Q: The target is a bacterial RelE-family toxin: MIQSFGDRETERLSAREPVPSLDPRIARVALRKLRQIDAACRLEDLRIPPGNRLELLRVDRAGQYSIRINDQWRICFKWGDAGPEGVEIVDYH

The starting antibody Fv, numbered sequentially along each chain, is: VH: QVQLQESGPGLVKPSQTLSLTCSFSGFPEDDEDLVWGWIRQPSGKGLEWLAYIDAEDETQYNPSLKSRLTISKDTSKNQVSLKITSVTAADTAVYFCARLQKGRFDYWGQGTLVTVSS VL: DIQMTQSTSSLSASVGDRVTITCRASQRINGNLAWYQQKPGKAVKLLIYYASSLQSGVPSRFSGSGSGTDYTLTISSLQQEDFATYFCQQMMNPPFTFGQGTKLEIK

Predicted structure:
């Protein structure tokens, strides 16, 4: 279960509220991926489906993980003791 | 009413391409959440995971076989296919398709035997 | 690759016995382990996932335990229908490797 969000736009999307700044196609995929993060019992669950391309991030986001929305967008988060924290949709172009 | 059923050629000659099809139906999950995999078992031996494919057509292959494997999906026919090129006697096995869930393969077909022999 | 070892390839037991089957991973897998039952001519059946979670529809006489590298499947009171081959599988990292199997036979 998601413990916290890294920004308000991600929090609003997770609550199924409109986020006008996101392309609707991106928002739909992002919402599906947020549901996967919320449902994950273990970090390793997020290796499935393979399109997630679960990755441990380095440098400016060291200690965070990401899963892929597309070639430009990712969802970044920390895996805390109680579950995912600081969950945030990030433009990675 | 959940069904998974493998279909294959039974017998394939060495150096040819082995083609398998898995038909699926009756799963309550949305197509976007379905992940399908292939596993094989040589006679009297253990199970070997081969590949899986998700709803976005993203794939992952067993690295030991990656250059010879192709997995694909046809959503309009509710089918997942596997091809193995340049087969040898070592590819003789029962081939299973299965649904991949978080931490498990929870539904398996009954398997189809493929024999590679001259 | 993570190797999975089931040290016992075959085990004889009687109906009513308590049976344990062991599985060892070559590195820590954090409880990312599944147990399967295979009978000739039948689809493979999932029993346990996440090392200890019982799959829906599986009898409560089946249980799983373990952590780190060492895992066990237990059948608390063996039934006639439990004679089969049992496989473990790690689900931590691809390739998702299986143990060699333990065949449970009637004594």

A: All structures and binding outcomes here come from prediction, and none from measurement.

Q: What does light M92Y do?

A: Predicted binding is about the same, so Met92 stays. Tyrosine keeps the backbone hydrogen bond to target Arg47 and rests against that arginine instead of Glu44. Elsewhere, heavy Glu32 loses its salt bridge to target Arg32, and heavy Asp54 its contacts with target Pro50 and Gly51.

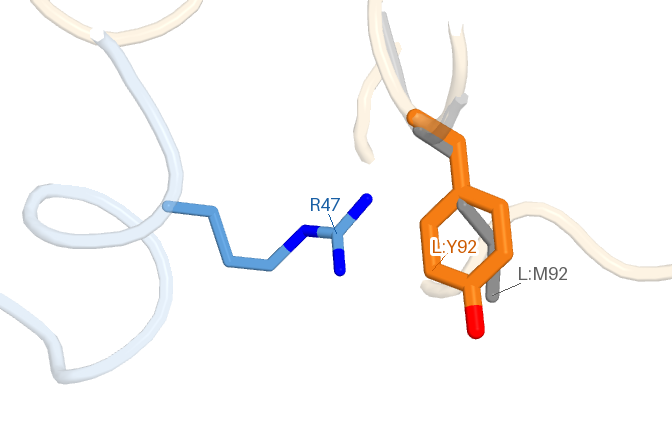
Light M92Y beside target Arg47, with the old binder overlaid on the new pose, the old side chain gray, the new one orange and the target blue. In every panel, a dashed line is a polar contact in that particular model; only those that persist from model to model count as bonds in the text.

Q: And heavy K102H?

A: This mutant is predicted to bind more weakly and is set aside. Lys102, in CDR-H3, hydrogen-bonds to the backbone of target Ala39 and lies against Asp45. Histidine yields no reliable pose; its rigid ring may fit here less well than a flexible chain.

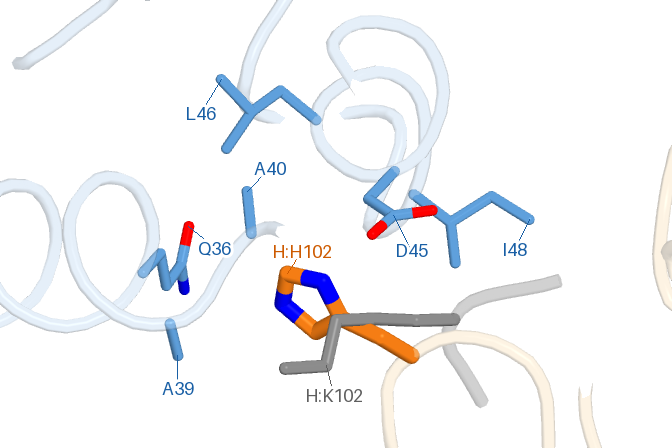
Heavy K102H with target Gln36, Ala39, Ala40, Asp45, Leu46 and Ile48.

Q: How does light N32W fare?

A: It is predicted to bind more weakly, so Asn32 remains. This CDR-L1 asparagine sits against target Glu44. Tryptophan may be too bulky for the spot, though the mutant's placement is too uncertain to show that.

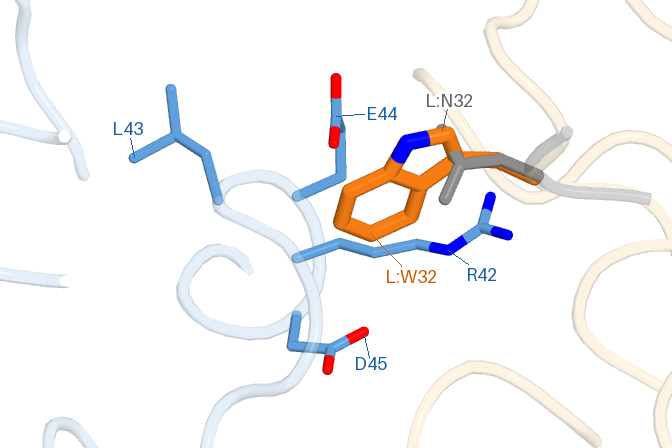
Light N32W, overlaid on the earlier design's pose, with target Arg42, Leu43, Glu44 and Asp45.

Q: What about heavy Y52R?

A: Weaker binding is predicted, and the mutation is dropped. Tyr52 in CDR-H2 lies against target Pro50, and aromatic rings generally pair well with proline. Arginine presumably gives up that fit, but its contacts cannot be assigned.

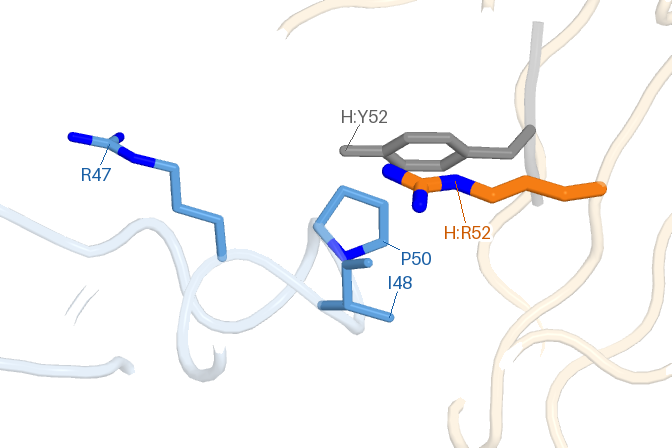
Heavy Y52R with target Arg47, Ile48 and Pro50.

Q: What happens with heavy E56Y?

A: The mutant is predicted to bind more weakly, leaving Glu56 in place. This CDR-H2 glutamate forms salt bridges with target Arg32 and Lys33. The new pose is unsettled, but a neutral tyrosine cannot supply that charge pairing, which is the likely cost.

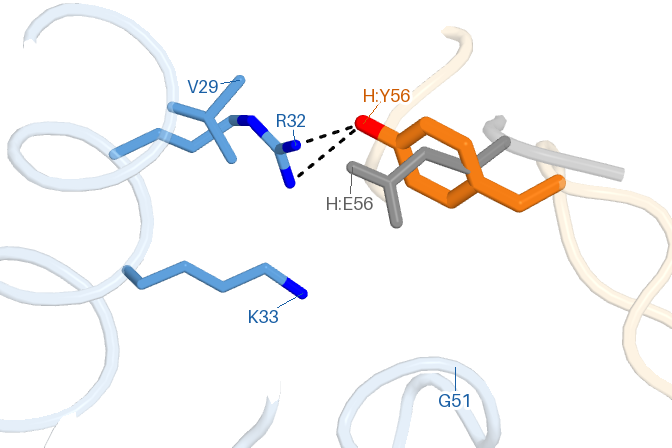
Heavy E56Y with target Val29, Arg32, Lys33 and Gly51.

Q: And light M92R?

A: With arginine, the antibody is predicted to bind more weakly, so methionine stays. Met92 in CDR-L3 contacts target Glu44 and makes a backbone hydrogen bond to Arg47, while the mutant has no dependable pose. Since tyrosine is tolerated, positive charge near Arg47 is a likelier problem than size.

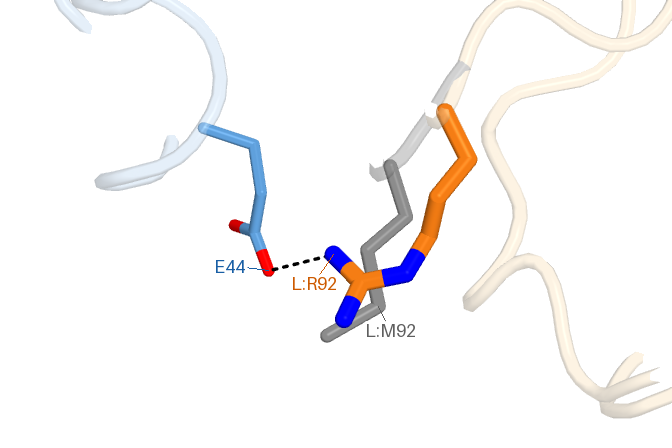
Light M92R beside target Glu44.

Q: What comes of heavy E58H/L100Y?

A: Predicted binding is essentially unchanged, and neither mutation is kept. In CDR-H2, His58 lies against target Pro50 and Gly51 as glutamate does, but lacks the salt bridge to Arg53. In CDR-H3, Tyr100 takes over leucine's contact with target Ile48, while heavy Lys102 comes away from target Asp45. The pair could conceal offsetting effects.

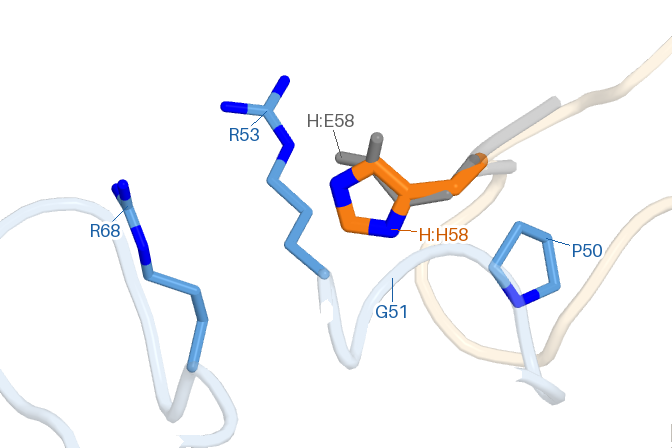
Heavy E58H with target Pro50, Gly51, Arg53 and Arg68.

Q: How about light N30Y/Y50G?

A: The pair is predicted to bind more weakly and is left out. Asn30 in CDR-L1 makes a backbone hydrogen bond to target Arg42. Tyr50 in CDR-L2 covers target Cys41, Arg42 and Asp45, with hydrogen bonds to the latter two. Removing that ring is a plausible cause, but the mutant cannot be placed reliably and neither change is tested alone.

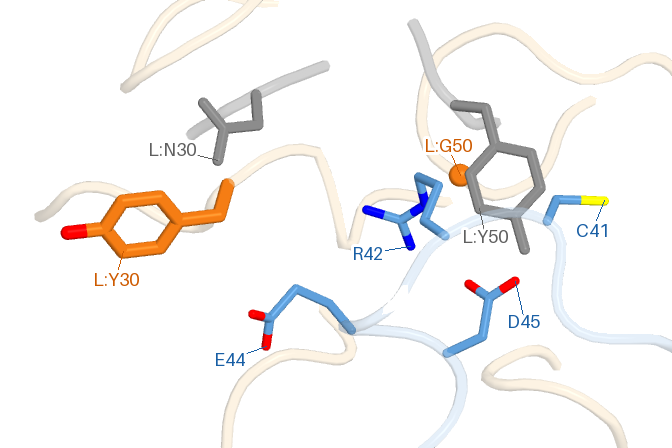
Light N30Y/Y50G with target Cys41, Arg42, Glu44 and Asp45.

Q: What does heavy G103T do?

A: It is predicted to bind more tightly and becomes the working design. Gly103 in CDR-H3 only grazes target Asp45, whereas threonine brushes both Glu44 and Asp45. Heavy Glu32 also gains a backbone hydrogen bond to target Arg32. With so little direct contact, threonine may help mainly by restricting the loop's flexibility.

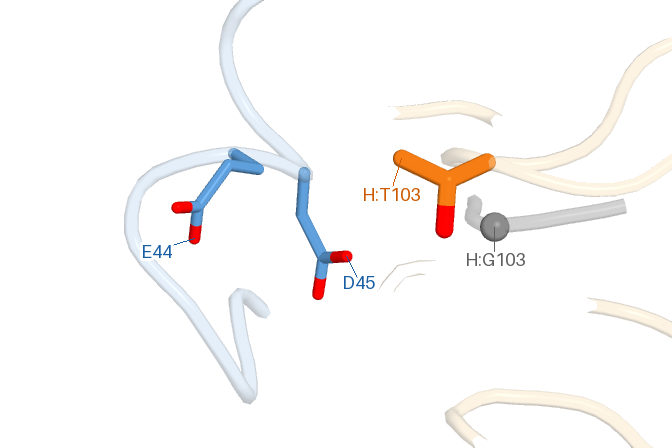
Heavy G103T with target Glu44 and Asp45.

Q: On that background, what about heavy K102L?

A: The prediction is about level, so Lys102 is retained. Leucine trades lysine's hydrogen bond to target Ala39 and contact with Asp45 for packing against Gln36 and Ala39. Heavy Asp33 gains salt bridges to target Arg28 and Arg32, while heavy Glu32 shifts its packing from Arg32 to Arg28 and loses its backbone hydrogen bond. Heavy Tyr52 also loses a contact with target Ile48. Positive charge at heavy 102 thus seems dispensable.

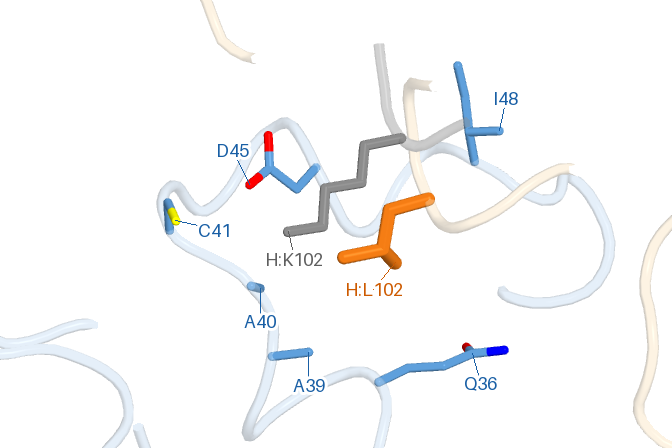
Heavy K102L with target Gln36, Ala39, Ala40, Cys41, Asp45 and Ile48.

Q: And heavy E58Y?

A: No real change in binding is predicted, and Glu58 stays. Tyrosine preserves the packing against target Pro50 and Gly51 without the salt bridge to Arg53. Together with the histidine mutant, this suggests that the charge is optional when that surface remains covered.

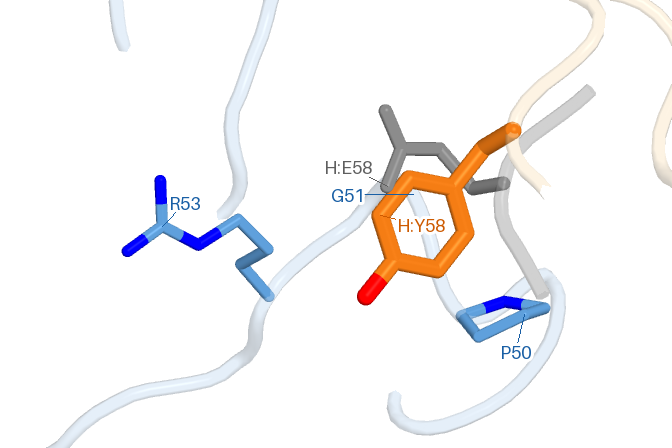
Heavy E58Y with target Pro50, Gly51 and Arg53.

Q: How does light N32T/Y50P compare?

A: It is predicted to bind more weakly and is discarded. In the working design, light Asn32 skims target Arg42 and Glu44, while light Tyr50 lies across Cys41, Arg42 and Asp45 and hydrogen-bonds to Asp45. The mutant gives no trustworthy pose. Both pairs that remove Tyr50 rank lower, which suggests it matters without isolating its role.

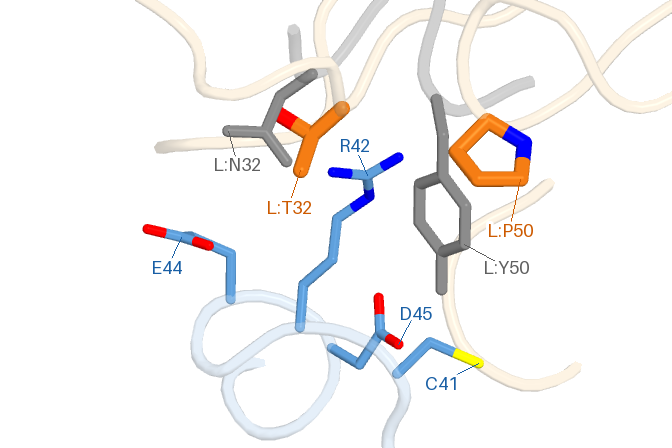
Light N32T/Y50P with target Cys41, Arg42, Glu44 and Asp45.

Q: What about light N93I?

A: Predicted binding holds about steady, and the working design is unchanged. Asn93 in CDR-L3 hydrogen-bonds to target Arg47, whereas isoleucine makes no lasting contact. That bond appears to contribute little.

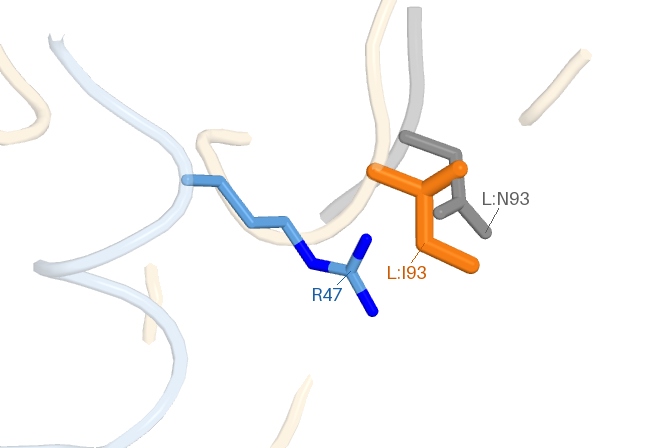
Light N93I beside target Arg47.

Q: What happens with light P94G/P95R?

A: This mutant is predicted to bind far more tightly, and both mutations join the working design. Neither CDR-L3 proline contacts the target consistently, nor does Arg95, and Gly94 only just reaches target Glu44 and Arg47.

The gains lie elsewhere: heavy Asp33 forms a salt bridge with target Arg32 and a hydrogen bond to Gln36, and heavy Val35 meets target Pro50. Lost are the salt bridge from heavy Glu56 to target Lys33 and the backbone hydrogen bonds from heavy Glu32 to target Arg32 and light Asn30 to target Arg42. Local contacts do not explain so large an effect. Replacing the prolines may let the loop reshape and the antibody settle differently, but neither mutation can be credited alone.

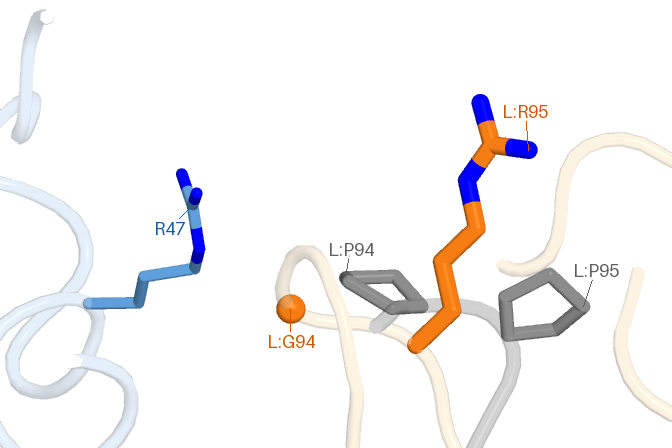
Light P94G/P95R near target Arg47, with the old binder overlaid on the new pose.

Q: And heavy L100P?

A: Tighter binding is predicted, so proline is carried forward. Leucine rests against target Ile48, which proline hardly reaches, while light Met91 gains contact with target Glu44. The benefit may come from proline shaping CDR-H3, since direct packing at this position shrinks.

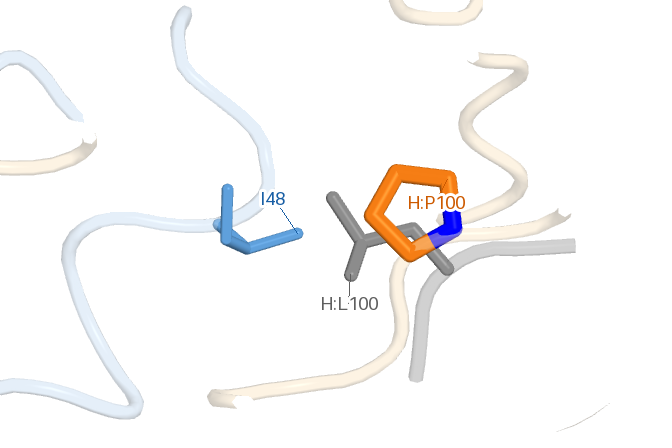
Heavy L100P beside target Ile48.

Q: What does heavy V35L do?

A: It is predicted to bind far more weakly, so Val35 stays. This CDR-H1 valine fits against target Ile48, Pro49 and Pro50, whereas leucine keeps the first two and loses Pro50. Both are hydrophobic, so shape probably decides: the longer chain may disturb a close fit.

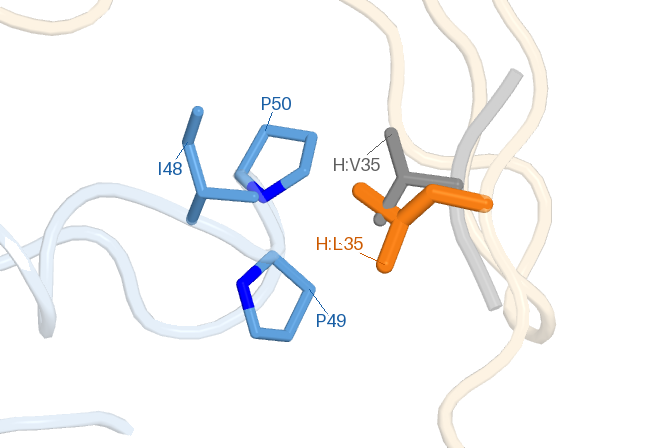
Heavy V35L with target Ile48, Pro49 and Pro50.

Q: Which design ranks highest overall?

A: The one carrying heavy L100P/G103T and light P94G/P95R. It is predicted to bind far more tightly than the start, with a confidently modelled interface.

Its sequence is: VH: QVQLQESGPGLVKPSQTLSLTCSFSGFPEDDEDLVWGWIRQPSGKGLEWLAYIDAEDETQYNPSLKSRLTISKDTSKNQVSLKITSVTAADTAVYFCARPQKTRFDYWGQGTLVTVSS VL: DIQMTQSTSSLSASVGDRVTITCRASQRINGNLAWYQQKPGKAVKLLIYYASSLQSGVPSRFSGSGSGTDYTLTISSLQQEDFATYFCQQMMNGRFTFGQGTKLEIK

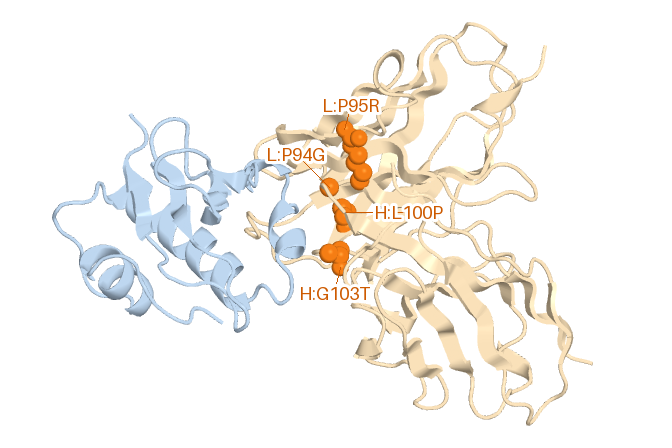
The whole final complex, with the target pale blue, the binder pale orange and the side chains that differ from the start as orange spheres.

Q: What does this target want from a binder?

A: The predictions favor close packing over target Ile48, Pro49 and Pro50, supplied by a compact valine at heavy 35 and an aromatic ring at heavy 52. Heavy Asp54 adds packing and a hydrogen bond to the backbone of target Gly51. The basic patch around target Arg28 and Arg32 suits acidic partners: heavy Glu32, Asp33 and Glu56.

Along the target stretch from Cys41 to Asp45, they favor keeping light Tyr50, with light Asn32, Met91 and Met92 and heavy Thr103 gathered around Glu44. Loop shape also seems to count, with proline preferred at heavy 100, threonine at heavy 103, and glycine and arginine together at light 94 and 95.

Heavy 58 and light 93 tolerate the substitutions tried, as heavy 102 does leucine and light 92 does tyrosine. The predictions argue against leucine at heavy 35, tyrosine at heavy 56, histidine at heavy 102, tryptophan at light 32, arginine at heavy 52 or light 92, and the paired changes that remove light Tyr50.